The target was the sulfur carrier protein ThiS from Gammaproteobacteria.

Target sequence: MIIRVNGQPRDIPESCSAQHLITLLEMQNDKIAMEVNLEIVPRSTYSDFILKADDNVEIVRAIGGGKL

Starting nanobody, numbered sequentially along the chain: QVQLQESGGGLVQAGGSLRLSCAASRSTSSIGTTNWYRQPPGMQRELVATIDSGDNTYYADSVKGRFTISRDRARNTVYLQMNSLKPEDTGVYYCNALEPIKGTRRAYNYWGQGTQVTVSS

Predicted complex (target, then binder):
Amino acid sequence: MIIRVNGQPRDIPESCSAQHLITLLEMQNDKIAMEVNLEIVPRSTYSDFILKADDNVEIVRAIGGGKL
Amino acid sequence: QVQLQESGGGLVQAGGSLRLSCAASRSTSSIGTTNWYRQPPGMQRELVATIDSGDNTYYADSVKGRFTISRDRARNTVYLQMNSLKPEDTGVYYCNALEPIKGTRRAYNYWGQGTQVTVSS
């Protein structure tokens, strides 16, 4: 199925979780924040949050530690 | 509830093969993804392979070309064919399934009990 990640179209598995997406993007070890359709997806929910076709996903990588 | 039962683990020499099975307790038509994880001794559990409802597959880089995930829908079973096994493949292998909850963005998360794979040199 097709979603948008930071404005770019990407083909991902059907019923992919937010956790699977960050693994496909090689971000599983990164400190990141995610929004899906302008709603924050908490990291604690990545493993059971299901992406849908045409979702707009925004991912921000915290470079240099990611705390204040 | 879905119960998952892994089988097919055991002791094998390096270069050998094993096929793991993950049998579900009921029809899997509502399952979104089925995953294999492994936990090496003294390490954290890691994702090995995924199959989705459309039969698309994903593999960790460490197993690409050696492992194949597949499904038999009539038997409600997902397989992991493991070829060219190495000692670093040793660990407990867990089956995991995500069942989407209709009308939501959430899923039920099911785990099997694990099956031991030991690869001797």
């Amino acid at each position: 199925m097709i979603i948008r990640v930071n404005g770019q179209p990407r083909d991902i598995p059907e019923s992919c979780s937010a956790q699977h997406l960050i693994t496909l993007l090689e971000m599983q070890n990164d400190k990141i924040a995610m929004e899906v359709n302008l709603e924050i997806v908490p990291r604690s929910t990545y493993s059971d949050f299901i992406l849908k076709a045409d979702d707009n996903v925004e991912i921000v990588r915290a470079i240099g530690g990611g705390k204040l | 509830q879905v119960q998952l039962q892994e089988s097919g683990g055991g002791l094998v020499q390096a270069g050998g093969s094993l096929r793991l099975s993950c049998a579900a307790s009921r029809s899997t038509s509502s399952i979104g993804t089925t995953n294999w994880y492994r936990q090496p001794p003294g390490m954290q559990r890691e994702l090995v392979a995924t199959i989705d409802s459309g039969d698309n597959t994903y593999y960790a880089d460490s197993v690409k070309g050696r492992f194949t995930i597949s499904r038999d829908r009539a038997r409600n079973t997902v397989y992991l064919q493991m070829n060219s096994l190495k000692p670093e493949d040793t660990g407990v292998y867990y089956c995991n399934a995500l069942e989407p909850i209709k009308g939501t963005r959430r899923a039920y998360n099911y785990w099997g009990q694990g099956t031991q794979v030991t690869v001797s040199s």

All structures here were modelled, so every effect on binding is a prediction rather than a measurement.

## Mutant 1: D52N, N109Q

The nanobody carrying D52N in CDR2 and N109Q in CDR3 was predicted to bind more weakly than the starting design, which remained the parent sequence. Asn52 kept the hydrogen bond to the target's Glu14 backbone but lost the aspartate's packing against Pro13 and Glu14. The longer Gln109 hydrogen-bonded to target Ser47 and packed against Ser47 and Asp48, while binder Thr33 reached target Ser15. These mixed changes did not clearly explain the decline.

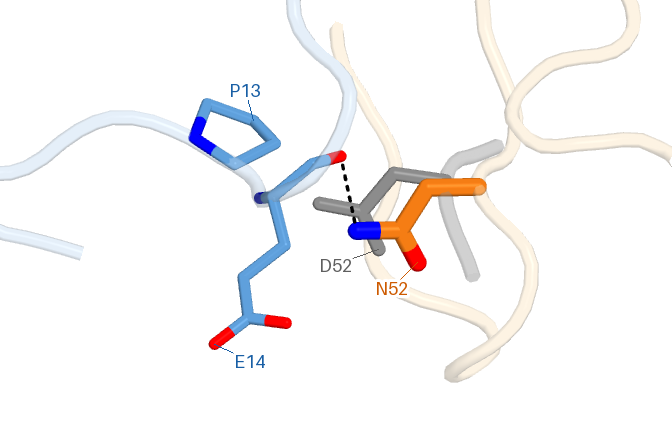
D52N beside target Pro13 and Glu14, with the old side chain gray, the new one orange and target residues blue. In every panel, a dashed line is a polar contact in that particular model; some don't hold up in repeat predictions, and the text doesn't count them.

## Mutant 2: S53L, R105Y

Together, S53L in CDR2 and R105Y in CDR3 were predicted to be severely damaging. No reliable binding pose emerged. Ser53 had only grazed target Glu14, whereas Arg105 had lain against target Phe49 and Lys52, hydrogen-bonded to the Ile50 backbone and formed a salt bridge with Asp55. Tyrosine could not supply that charge, though either swap may have been responsible.

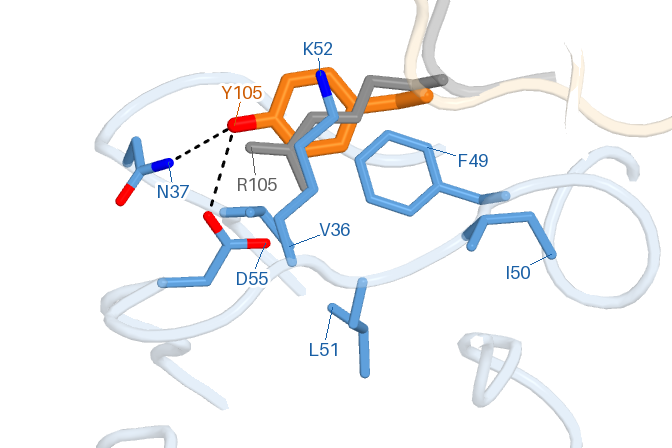
R105Y among target Phe49, Ile50, Lys52 and Asp55.

## Mutant 3: G32T, A107Y

G32T in CDR1 with A107Y in CDR3 was expected to hurt greatly, and the complex could not be modelled with confidence. Gly32 had made little contact, but Ala107 had shared a backbone hydrogen bond with target Asp48 and rested against Ile50. With the backbones so close, there may have been no room for a tyrosine ring.

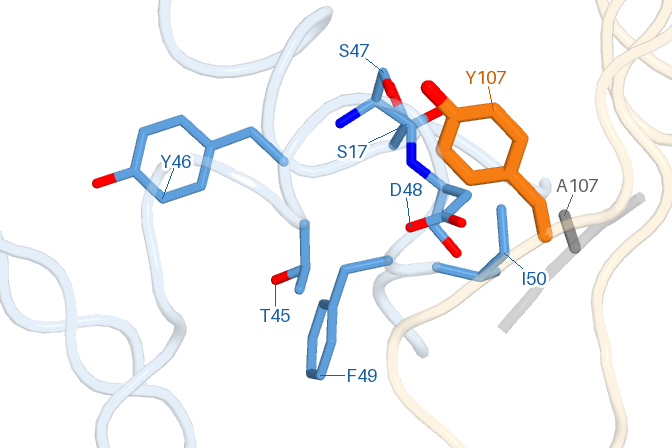
A107Y laid onto the parent's pose, near target Asp48, Phe49 and Ile50.

## Mutant 4: Y58I, N109Q

With Y58I in CDR2 and N109Q, the nanobody was predicted to bind more tightly, and both swaps entered the parent sequence. Tyr58 had made no consistent contact, but Ile58 nestled against target Pro13 and the helix residues His20, Thr23 and Leu24. Gln109 again hydrogen-bonded to target Ser47. Framework Leu47 gained contacts with target Gln19, Thr23 and Gln28, while binder Asp52 lost its hold on target Pro13 and Glu14.

Since N109Q also appeared in mutant 1, the likelier source of the gain was a compact, branched hydrocarbon fitting this largely nonpolar patch, although neither swap was tested alone.

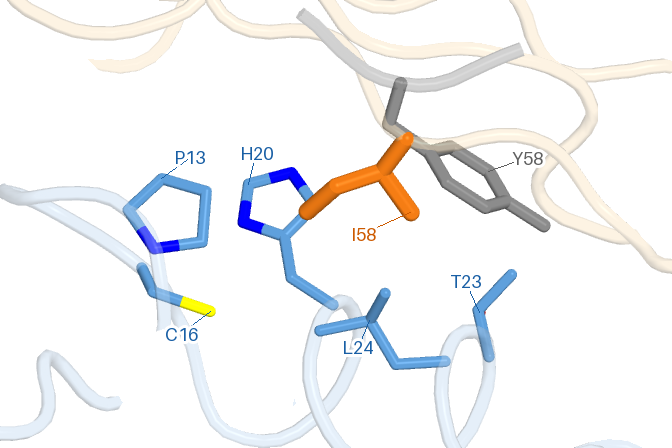
Y58I beside target Pro13, His20, Thr23 and Leu24.

## Mutant 5: T33D, R105K

Combining T33D in CDR1 with R105K was predicted to be highly damaging, and left no dependable pose. Thr33 had packed against target His20, where a partly buried carboxylate might have been costly. Lysine kept the charge of Arg105 but lacked its broad guanidinium group. Conserving that charge was not enough in this pairing.

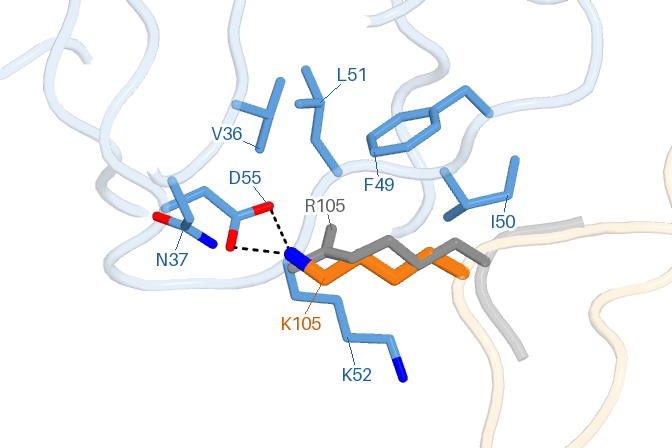
R105K near target Phe49, Ile50, Lys52 and Asp55.

## Mutant 6: R105I, Q109N

The CDR3 swaps R105I and Q109N gave a mutant predicted to bind far more weakly. Its placement on the target was uncertain. Isoleucine could not pair with target Asp55, and the shorter Asn109 had scarcely reached target Ser47 in the starting design, so the loop plausibly lost two polar anchors at once.

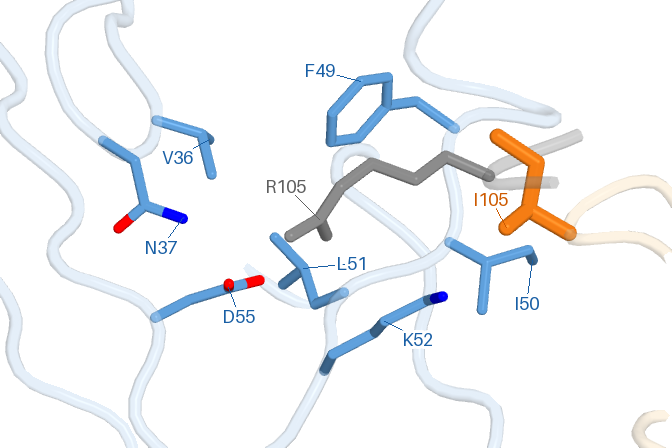
R105I superimposed on the parent's pose, with target Phe49, Ile50, Lys52 and Asp55.

## Mutant 7: N35Y, T50V

N35Y in CDR1 and T50V in CDR2 were expected to hurt badly. Both original residues had hydrogen-bonded to target His20. Tyr35 still did, but Val50, lacking a hydroxyl, lay against target Pro13 instead. Binder Thr33 and Leu47 also lost their packing on His20. New contacts, including a hydrogen bond from binder Asn96 to that histidine, apparently could not replace the original arrangement around it.

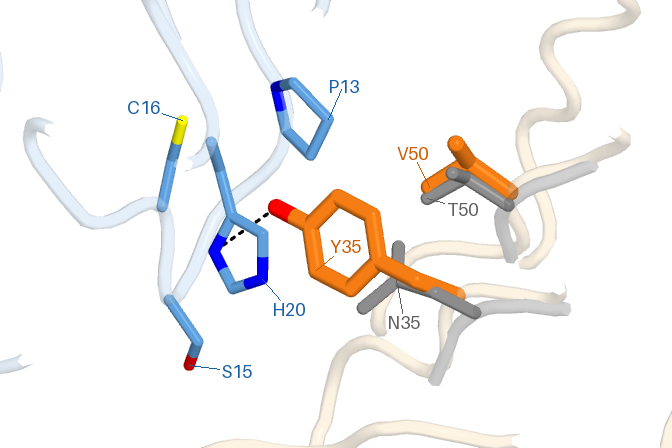
N35Y and T50V near target Pro13 and His20, with the old binder laid onto the new pose.

## Mutant 8: N35Y, R105T

Paired with R105T, N35Y was again predicted to be severely damaging. No trustworthy complex was available to explain why. The swaps enlarged a partner of target His20 and removed the side chain that had reached target Asp55, which may have unsettled both regions.

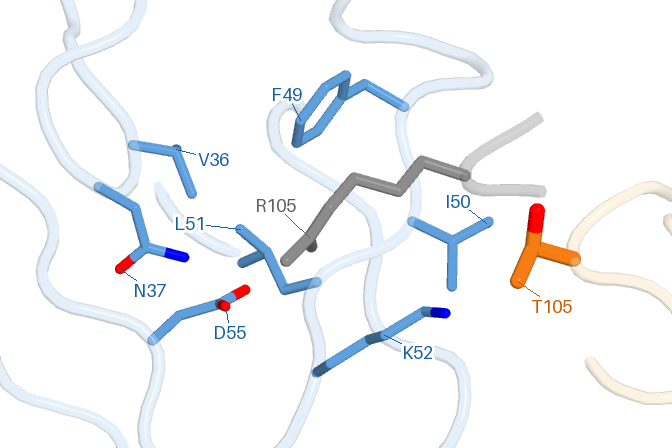
R105T placed on the parent's pose, among target Phe49, Ile50, Lys52 and Asp55.

## Mutant 9: R105W, A107I

The mutant with R105W and A107I was predicted to bind much more weakly and had no convincing pose. In the parent sequence, these positions had made backbone hydrogen bonds with target Ile50 and Asp48, respectively. A bulky indole and a branched isoleucine may have obstructed that close approach.

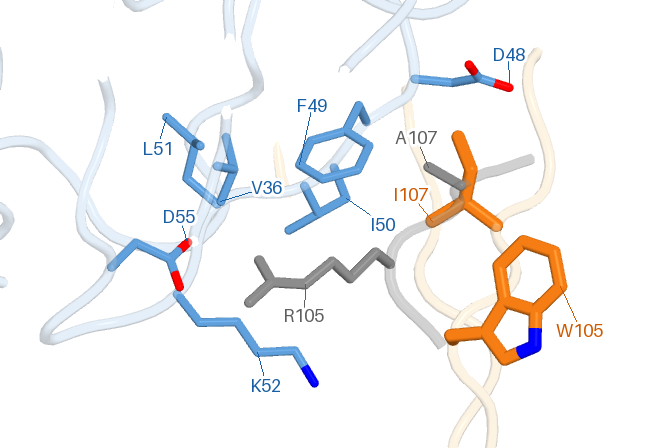
R105W and A107I overlaid on the parent's pose, beside target Asp48, Phe49, Ile50 and Asp55.

## Mutant 10: G32S, N56D

G32S in CDR1 plus N56D in CDR2 was predicted to be advantageous, and both were carried forward. Ser32, like the glycine, only brushed target Ser15. Asp56 lost the asparagine's contact with target Pro13, while binder Gln109 added packing against target Ser47. These small shifts did not account for the improvement.

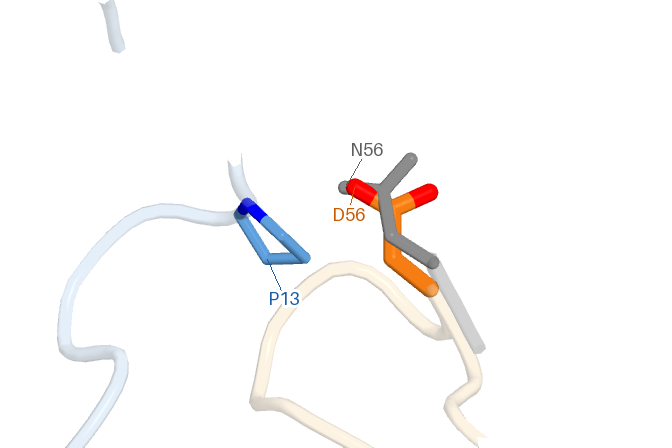
N56D beside target Pro13.

## Mutant 11: N35Q, Y59L

N35Q together with Y59L in CDR2 was expected to hurt substantially. Although it kept an amide, Gln35 lost the hydrogen bond to target His20, as did binder Thr50. Binder Tyr37 also came away from target Gln19. Tyr59 had had only a faint contact with target Thr23 to lose, so the extra methylene at position 35 seemed the likelier problem.

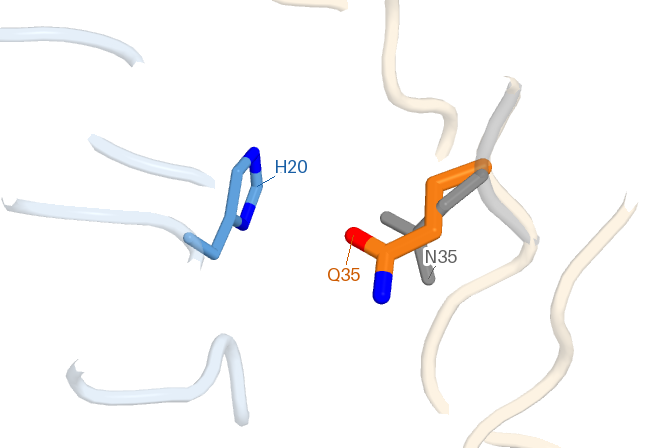
N35Q beside target His20, with the old binder superimposed on the new pose.

## Mutant 12: D52M, R105N

D52M and R105N were predicted to be tolerated, with binding about unchanged, and the parent sequence was kept. Where Asp52 had hardly made contact, Met52 packed against target Pro13, Cys16 and His20. Asn105 gave up the salt bridge to target Asp55 but retained the Phe49 packing and the hydrogen bonds to the Ile50 backbone. The salt bridge was therefore dispensable here, perhaps because the methionine's packing compensated.

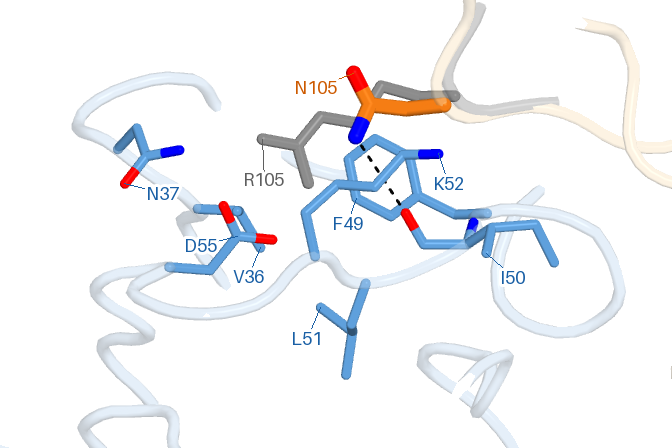
R105N among target Phe49, Ile50, Lys52 and Asp55.

## Mutant 13: S32Y, I58V

After the swaps S32Y and I58V, the nanobody was predicted to bind far more weakly. Val58, one carbon smaller, still touched target Leu24 but no longer reached Pro13 or His20. Tyr32 gained contact with target Ser15 and Ile50, while binder Ala107 lost its packing against Ile50. An underfilled hydrophobic patch and crowding of CDR3 were both plausible causes.

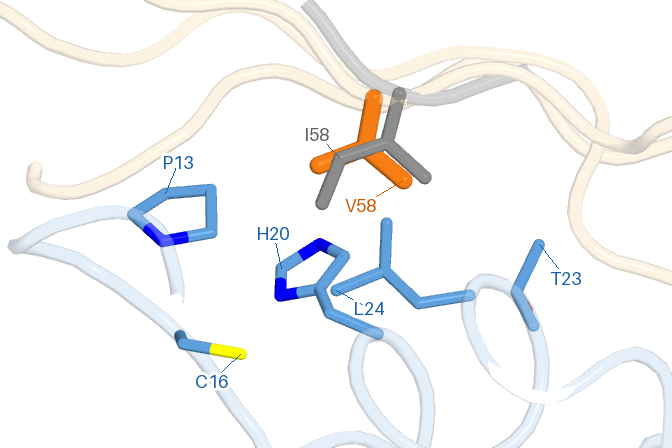
I58V near target Pro13, His20 and Leu24.

## Mutant 14: N35S, Y59F

N35S with Y59F was predicted to be damaging. Ser35 preserved the hydrogen bond to target His20, Phe59 skimmed target Thr23 as tyrosine had, and binder Asp56 gained contact with target Pro13. The contacts offered no clear reason for the loss.

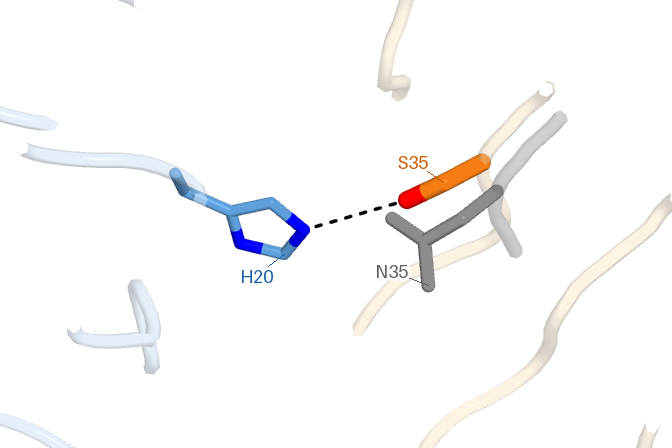
N35S next to target His20.

## Mutant 15: I58Y, T104S

The reversion I58Y, alongside T104S in CDR3, was expected to hurt greatly. No pose could be assigned confidently. Thr104 had only grazed target Lys52, while Ile58 had covered target Pro13, His20 and Leu24. Losing that packing probably contributed, but the starting design had docked with Tyr58, so the reversion might not be the whole explanation.

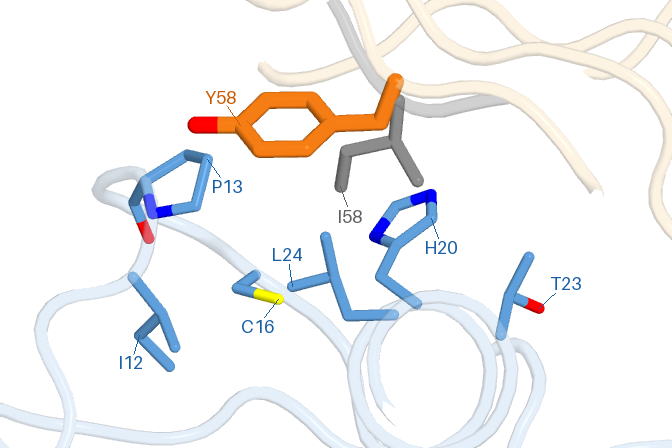
I58Y laid onto the parent's pose, near target Pro13, His20, Thr23 and Leu24.

## Mutant 16: T34I, D52N

T34I in CDR1 and D52N were expected to help, and both joined the parent sequence. Position 34 made no consistent target contact before or after. Asn52 hydrogen-bonded to the backbone of target Glu14, which Asp52 had barely reached, and binder Asp56 settled against target Pro13. A neutral amide might suit the neighborhood of a glutamate better than another acid. However, D52N had also been part of the unfavorable first mutant, so either its value depended on the surrounding sequence or Ile34 helped indirectly.

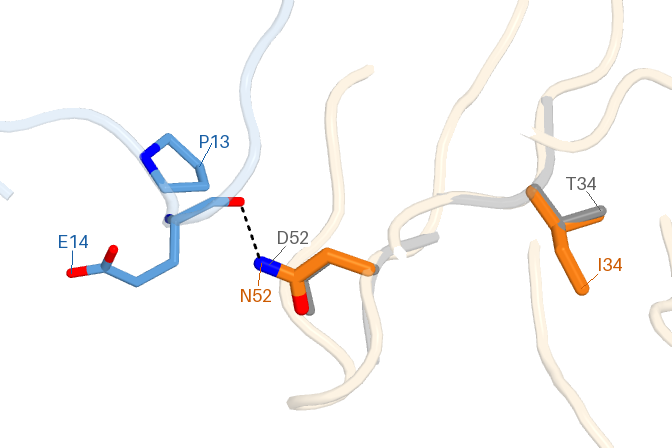
D52N and T34I, shown with target Pro13 and Glu14.

## Mutant 17: R105Y, Q109H

The pair R105Y and Q109H was predicted to be severely damaging and was not kept. The nanobody adopted a different pose, with Tyr105 against target Ile2 and Pro9 and both new residues hydrogen-bonded to target Asp11. Their former contacts along target Ser47 to Asp55 disappeared, suggesting that these had helped hold CDR3 in place.

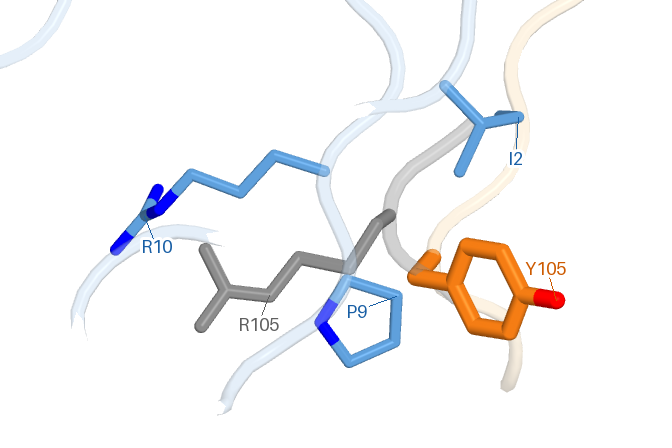
R105Y near target Ile2, Pro9 and Arg10, with the old binder laid onto the new pose.

## Final design

The best design was mutant 16, which carried G32S, T34I, D52N, N56D, Y58I and N109Q. It had a confidently modelled interface and was predicted to bind far more tightly than the starting nanobody.

Final sequence: QVQLQESGGGLVQAGGSLRLSCAASRSTSSISTINWYRQPPGMQRELVATINSGDDTIYADSVKGRFTISRDRARNTVYLQMNSLKPEDTGVYYCNALEPIKGTRRAYQYWGQGTQVTVSS

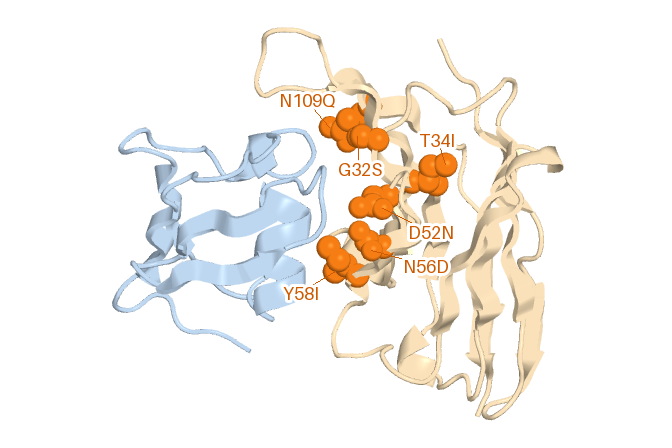
The whole final complex, with the target pale blue, the binder pale orange and side chains that differ from the start as orange spheres.

## What the predictions favored

Around the target's His20 helix, the predictions favored compact polar side chains flanked by aliphatic ones. Binder Asn35 and Thr50 hydrogen-bonded to the histidine, Thr33 and Leu47 packed against it, and Ile58 filled the patch extending to target Pro13, Thr23 and Leu24. Nearby, binder Asn52 offered a neutral amide to the target's Glu14 backbone, though its benefit was not isolated.

Along target Ser47 to Asp55, they favored a closely fitted CDR3. Arg105 and a small Ala107 supplied backbone hydrogen bonds, Arg105 and Arg106 paired with target Asp55 and Asp48, respectively, and Gln109 was long enough to reach target Ser47.

Because swaps came in pairs, the cautions for single positions remain inferences. The predictions argued against replacing binder Asn35, putting valine or tyrosine at 58, or adding bulk at 107. They also favored keeping Arg105, whose only tolerated replacement was an asparagine that preserved the backbone hydrogen bonds and came with Met52.